# Fitting a helical minibinder to FliT

A binder for this site on Marinagarivorans flagellar protein FliT faces a mixed chemical problem. The target's helices expose aliphatic and aromatic side chains alongside charged ones. Covering nonpolar surface releases ordered water, whereas covering a charge is costly unless a polar partner replaces its hydration.

The target sequence, possibly one domain of the protein: MPLVCSSLVDVIRTRKAMQTAFEVGDWDGVKACDERLGRMLDAAFSDDNRDNTALVAELEKVLAMYARVVTYLPEATAQRWLCATQTP

The starting minibinder, 67 residues long: MSKKEIVKEIKRDEKEFRKEARKLRKEIKKAKSKEAKKALAEAFKELIRDYKIYVRWVLMLLMEKKQ

Co-folded model of the target and the binder:
Amino acid sequence: MPLVCSSLVDVIRTRKAMQTAFEVGDWDGVKACDERLGRMLDAAFSDDNRDNTALVAELEKVLAMYARVVTYLPEATAQRWLCATQTP
Amino acid sequence: MSKKEIVKEIKRDEKEFRKEARKLRKEIKKAKSKEAKKALAEAFKELIRDYKIYVRWVLMLLMEKKQ
């Protein structure tokens, strides 16, 4: 039975967990998922039987998630500072 | 460096990362050999690593300001 590589499944799960943390504003959770994702990617690239095309397709989704985080974070940070600048 | 300048630089850097990712994805789809696909996947991995470091830097700055 051809299996979806378990390390690729772990990458997918971690990406989704990061998206959930991002949506609720849990920046500590986003940071933790970033660290876990690094380990999951290392495992996936160490698999000699990996499907490189499928892995790159998932990596593009990972990059899109990080791009959302980066694009949104500057706006949220600026807004948070504006609301909180009464205490410089 | 002002917060406005930091936001502007982040948006510019994000655009550059996305542009490079799109280029690599197109190249891996065109690659005809397994060795070429493997090399392009490794290049994509390095791009993701660089982007993750960048994102962590941004998040650390925000968490330090919160403290």

All structures and outcomes here are computed, and none is confirmed by experiment. Each trial changes the incumbent, meaning the best binder design so far.

## Trial 1: p.Glu42Pro + p.Val55Ile

Should p.Glu42Pro + p.Val55Ile be made, recognition of FliT is predicted to deteriorate. In the incumbent, Glu42 touches target Phe45 and pairs with target Arg50, while Val55 meets target Tyr66 and Val70. The variant cannot be placed reliably. Proline may disrupt the binder's second helix, but this trial does not separate the changes.

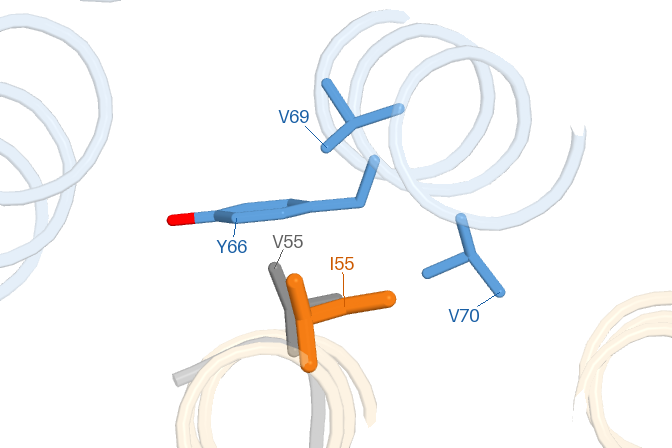
The p.Val55Ile change is overlaid on the earlier pose, with the old side chain gray, the new one orange and target Tyr66, Val69 and Val70 blue. These views use one predicted model apiece and draw its polar contacts as dashes; the text goes by what most predictions agree on, which may be fewer bonds.

## Trial 2: p.Phe44Asp

The change p.Phe44Asp is worth a look because it impairs predicted binding. The binder's ring lies against target Val56, Leu59 and Glu60, and no dependable pose emerges with aspartate. It probably sacrifices nonpolar packing while bringing a negative charge near that glutamate.

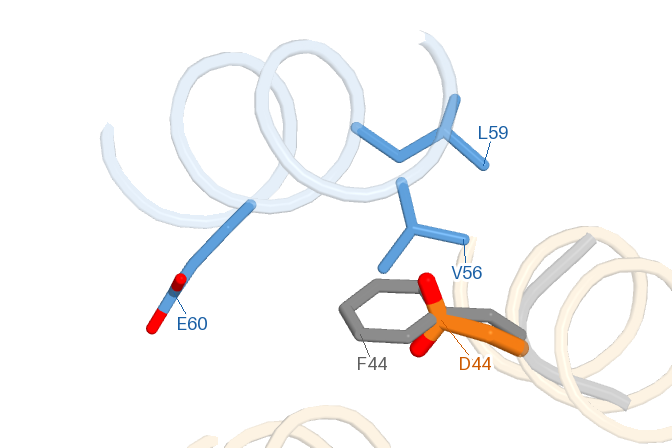
An overlay on the earlier pose shows p.Phe44Asp beside target Val56, Leu59 and Glu60.

## Trial 3: p.Leu59Ala

For p.Leu59Ala, the computed binding verdict is favorable. Binder Leu59 touches target Leu73, whereas alanine has no consistent partner. Elsewhere, binder Lys11 gains target Pro74, binder Val55 loses target Val70, and binder Glu14 trades target Ala67 for Val70 and a hydrogen bond to Thr71. The smaller side chain may let the helices settle differently. This variant becomes the incumbent.

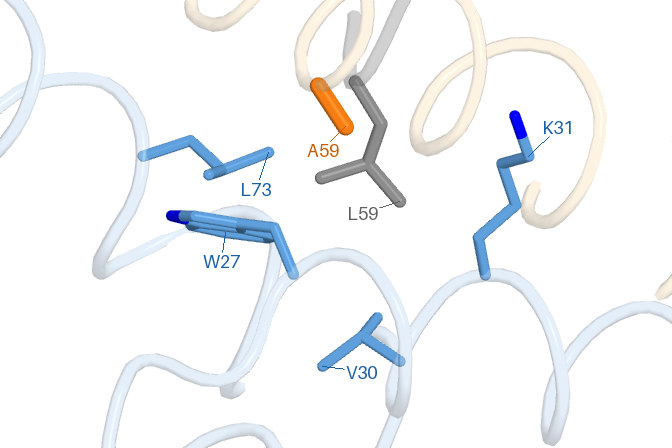
The p.Leu59Ala change appears with target Trp27, Val30, Lys31 and Leu73.

## Trial 4: p.Phe44Tyr

Prediction places p.Phe44Tyr far below the incumbent. Binder Phe44 nestles among target Val56, Leu59, Glu60 and Leu63, but the variant's placement is uncertain. Tyrosine adds only a hydroxyl, suggesting that this patch lacks either room or a hydrogen-bond partner for it.

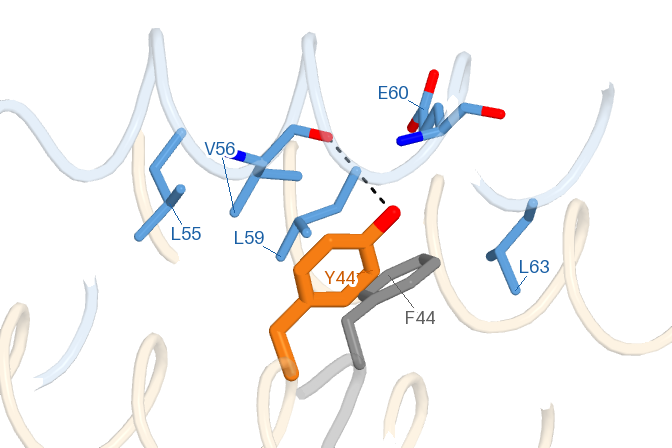
The p.Phe44Tyr change appears with target Val56, Leu59, Glu60 and Leu63.

## Trial 5: p.Lys3Val + p.Ile10Arg

The p.Lys3Val + p.Ile10Arg variant looks, in prediction, like a much worse binder than the incumbent. Beforehand, binder Lys3 rests on target Trp81, and binder Ile10 on target Val70 and Pro74. Afterward, no pose is trustworthy. Either shortening the first side chain or charging the second could spoil this packing.

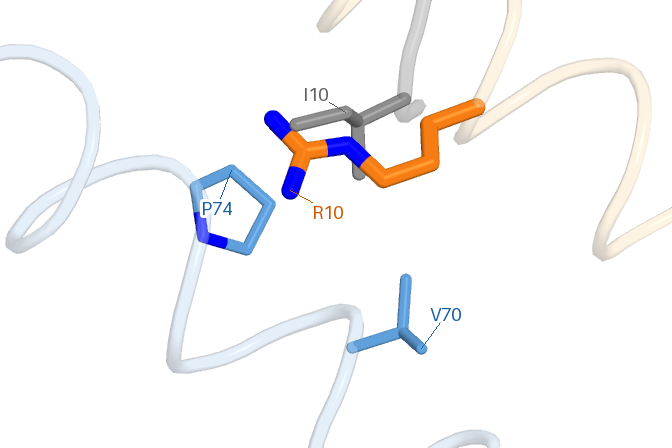
The p.Ile10Arg change appears with target Val70 and Pro74.

## Trial 6: p.Lys45Glu + p.Leu47Lys

Consider p.Lys45Glu + p.Leu47Lys. Relative to the incumbent, predicted affinity is sharply lowered. Binder Lys45 forms a salt bridge with target Asp42 and leans on target Phe45, while binder Leu47 covers target Leu63. The new contacts are unresolved, but repulsion from the aspartate and burial of the new lysine are both plausible costs.

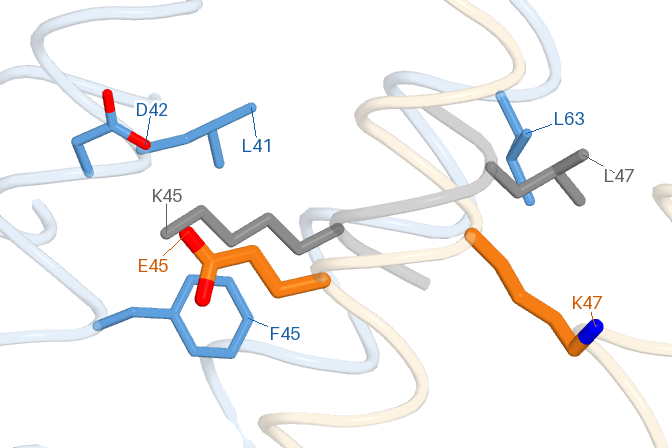
The p.Lys45Glu + p.Leu47Lys changes appear with target Leu41, Asp42, Phe45 and Leu63.

## Trial 7: p.Arg25Leu + p.Phe44Ser

Should p.Arg25Leu + p.Phe44Ser be made, recognition is expected to deteriorate greatly. No convincing complex results. Leucine cannot reproduce binder Arg25's salt bridge to target Glu60, and small, polar serine is unlikely to cover the patch beneath binder Phe44.

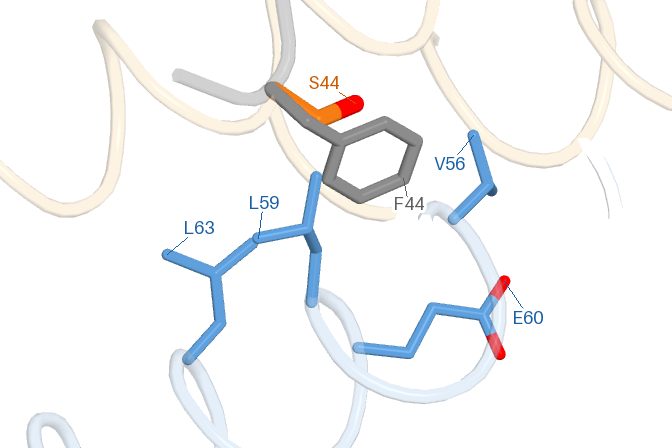
An overlay on the earlier pose shows p.Phe44Ser beside target Val56, Leu59, Glu60 and Leu63.

## Trial 8: p.Ala41Tyr + p.Ile48Val

The pair p.Ala41Tyr + p.Ile48Val merits a look because it severely impairs modelled binding. Binder Ala41 sits against target Phe45, and binder Ile48 against target Leu59, Val62, Leu63 and Tyr66. Tyrosine may crowd the first site and valine underfill the second, though the variant's geometry is too uncertain to tell.

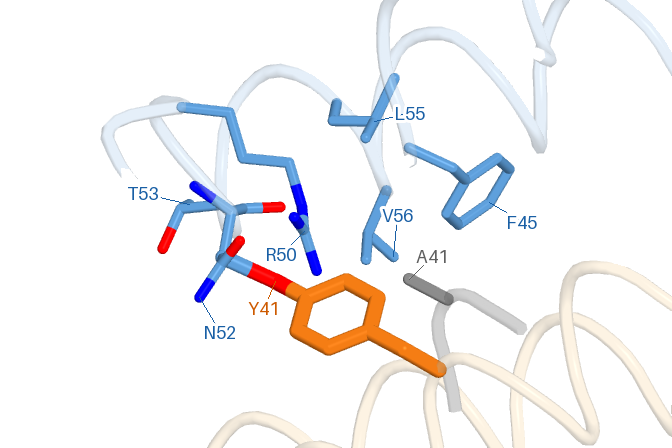
The p.Ala41Tyr change appears with target Phe45, Arg50, Asn52 and neighbors.

## Trial 9: p.Arg18Gln + p.Arg25Val

For p.Arg18Gln + p.Arg25Val, the predicted binding verdict is strongly unfavorable. Binder Arg18 only grazes target Ala67, whereas binder Arg25 both packs and pairs with target Glu60. Losing that salt bridge is a reasonable suspect, but the variant yields no reliable arrangement to inspect.

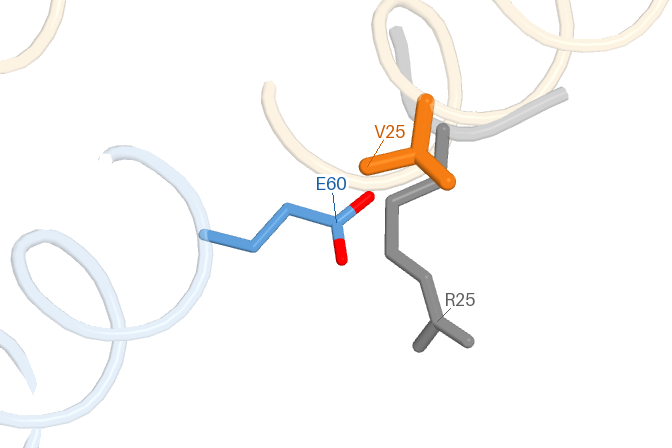
An overlay on the earlier pose shows p.Arg25Val beside target Glu60.

## Trial 10: p.Arg25Tyr + p.Lys65Arg

Modelling places p.Arg25Tyr + p.Lys65Arg far below the incumbent, with its docking in doubt. Tyrosine offers bulk but no positive charge for target Glu60. Binder Lys65 lies against target Trp81, so its replacement may also contribute.

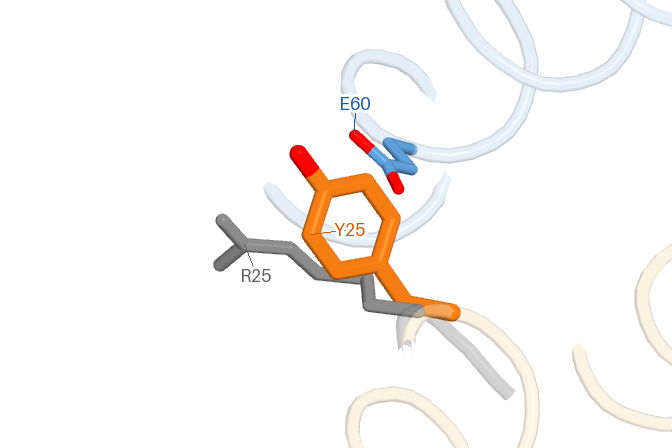
An overlay on the earlier pose shows p.Arg25Tyr beside target Glu60.

## Trial 11: p.Ile48Arg + p.Lys65Val

The p.Ile48Arg + p.Lys65Val variant is predicted to be a far worse binder than the incumbent, and finds no clear pose. Arginine would bring charge into the nonpolar cluster around binder Ile48, while valine may fall short of target Trp81, which binder Lys65 reaches.

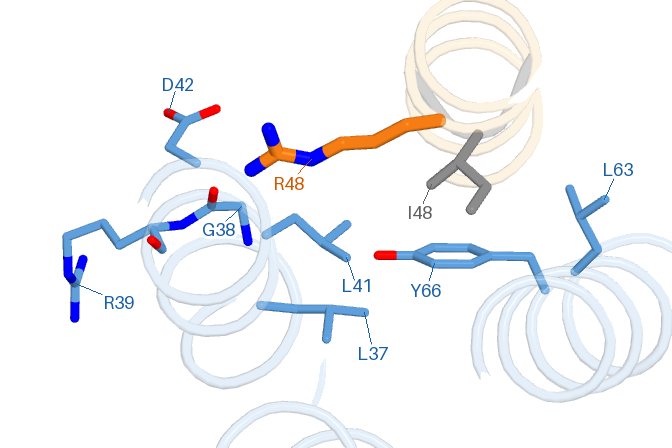
An overlay on the earlier pose shows p.Ile48Arg beside target Leu41, Asp42, Leu63, Tyr66 and neighbors.

## Trial 12: p.Glu14Ala + p.Glu42Lys

Consider p.Glu14Ala + p.Glu42Lys. Computed affinity falls far below the incumbent's, and the new contacts cannot be assigned. Binder Glu14 touches target Val70 and makes a hydrogen bond to target Thr71 that a methyl group cannot. Binder Glu42 rests on target Phe45, and lysine there might repel target Arg50.

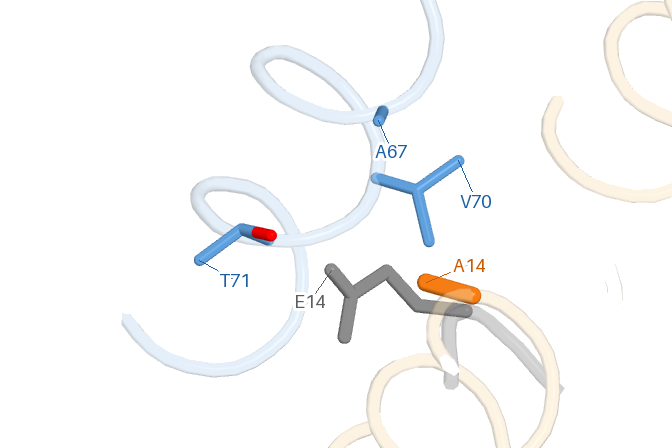
An overlay on the earlier pose shows p.Glu14Ala beside target Ala67, Val70 and Thr71.

## Trial 13: p.Lys52Arg + p.Val55Ile

Should p.Lys52Arg + p.Val55Ile be made, recognition is predicted to improve. Like lysine, binder Arg52 touches target Tyr66 and engages target Asp34 through a salt bridge and a hydrogen bond to its backbone. It also packs against that aspartate. Binder Ile55 retains target Tyr66 and Val69 and, being one carbon larger, reaches target Val70.

Either change could supply the gain, and both are carried forward. Since p.Val55Ile also occurs in trial 1, proline now seems the likelier cause of that loss.

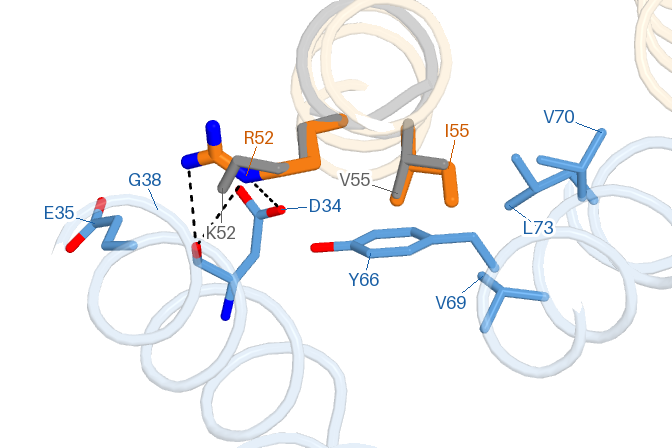
The p.Lys52Arg + p.Val55Ile changes appear with target Asp34, Tyr66, Val69 and Val70.

## Trial 14: p.Lys3Met + p.Leu40Met

The pair p.Lys3Met + p.Leu40Met deserves a look because it greatly impairs predicted binding. Binder Met3 keeps lysine's contact with target Trp81 and adds target Thr77. Binder Met40 merely brushes target Val56, where leucine packs. That loosening may matter, but the contacts do not readily explain so large a loss.

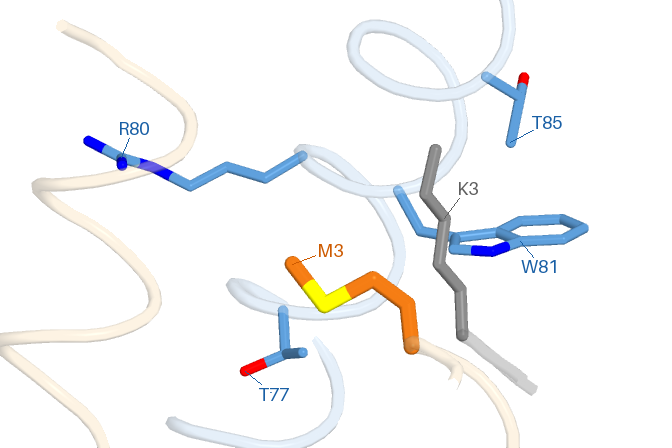
The p.Lys3Met change appears with target Thr77, Arg80, Trp81 and Thr85.

## Trial 15: p.Ile10Leu + p.Glu14Asp

For p.Ile10Leu + p.Glu14Asp, the modelled binding verdict is favorable. Binder Leu10 keeps target Pro74 and Thr77 but gives up target Leu73. Binder Asp14 preserves the packing against target Val70 and Thr71 and the hydrogen bond to the latter. Elsewhere, binder Arg52 loses its packing on target Asp34 while retaining the polar links.

The contacts do not explain the gain, although the shorter aspartate may cost less to immobilize. Both changes join the incumbent.

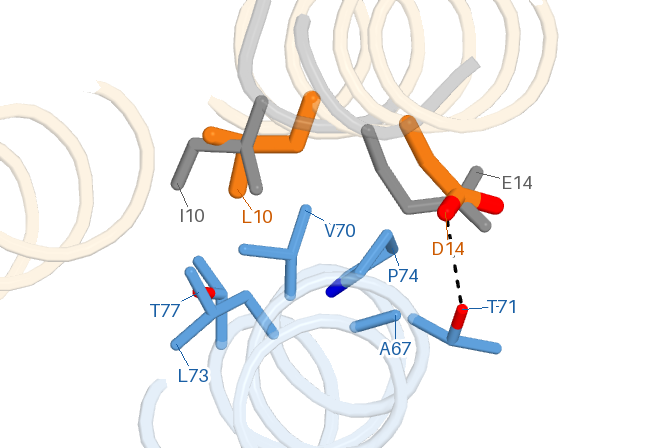
The p.Ile10Leu + p.Glu14Asp changes appear with target Val70, Thr71, Leu73, Pro74 and Thr77.

## Trial 16: p.Arg25Lys + p.Tyr51His

Prediction places p.Arg25Lys + p.Tyr51His far below the incumbent, with no secure pose. Lysine keeps the charge facing target Glu60 but lacks arginine's reach and forked tip. Histidine is smaller and more polar than binder Tyr51, which spans target Leu63, Tyr66, Ala67 and Val70. Either difference could be responsible.

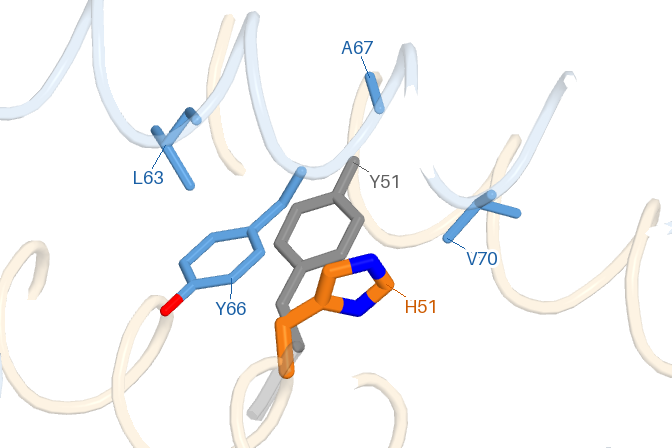
The p.Tyr51His change appears with target Leu63, Tyr66, Ala67 and Val70.

## Trial 17: p.Leu40Asp + p.Lys65Arg

The p.Leu40Asp + p.Lys65Arg variant looks, as modelled, like a much worse binder than the incumbent, and its orientation is unresolved. Aspartate would put charge where binder Leu40 covers target Val56. Arginine may also fit target Trp81 less well than binder Lys65 does, but it is never tested alone.

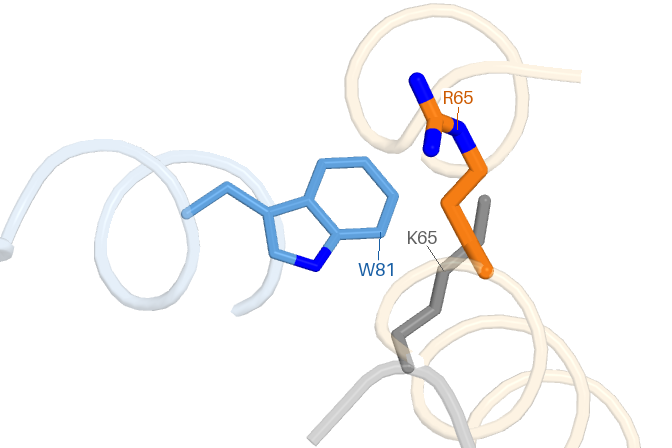
An overlay on the earlier pose shows p.Lys65Arg beside target Trp81.

## What FliT wants from a binder

The best design comes from trial 15 and carries p.Ile10Leu + p.Glu14Asp + p.Lys52Arg + p.Val55Ile + p.Leu59Ala. It is predicted to bind far better than the start, with a confidently modelled interface.

Its sequence: MSKKEIVKELKRDDKEFRKEARKLRKEIKKAKSKEAKKALAEAFKELIRDYRIYIRWVAMLLMEKKQ

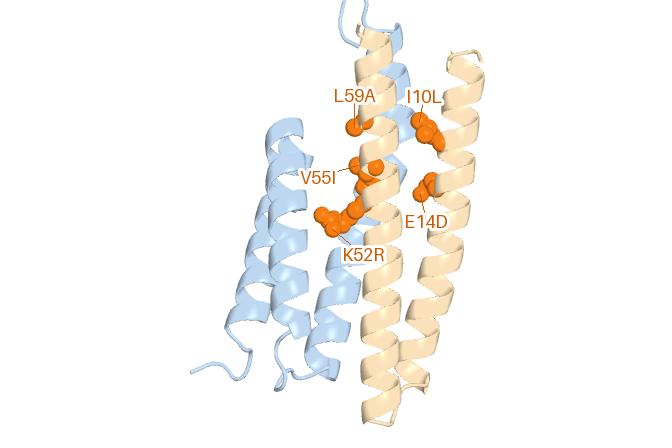
The final complex shows the target in pale blue and the binder in pale orange, with side chains that differ from the start as orange spheres.

The predictions favor a nonpolar stripe on the binder's second helix, where Leu40, Phe44, Leu47, Ile48, Tyr51 and Ile55 cover the target from Val56 to Val70. Single changes give the clearest evidence: binder position 44 prefers phenylalanine to aspartate or tyrosine, and position 59 prefers alanine to leucine.

The other preferences are inferred from contacts and paired changes. Around the stripe, the favored binder offers Arg25 to target Glu60, Arg52 to target Asp34, and a hydrogen-bond acceptor, Asp14, to target Thr71. Aliphatic binder Leu10 covers target Pro74 and Thr77, small binder Ala41 meets target Phe45, and binder Lys3 and Lys65 lie against target Trp81.

The predictions disfavor variants that put charge into nonpolar contacts, introduce proline into the second helix, reverse the charge at binder position 42 or 45, or replace binder Arg25.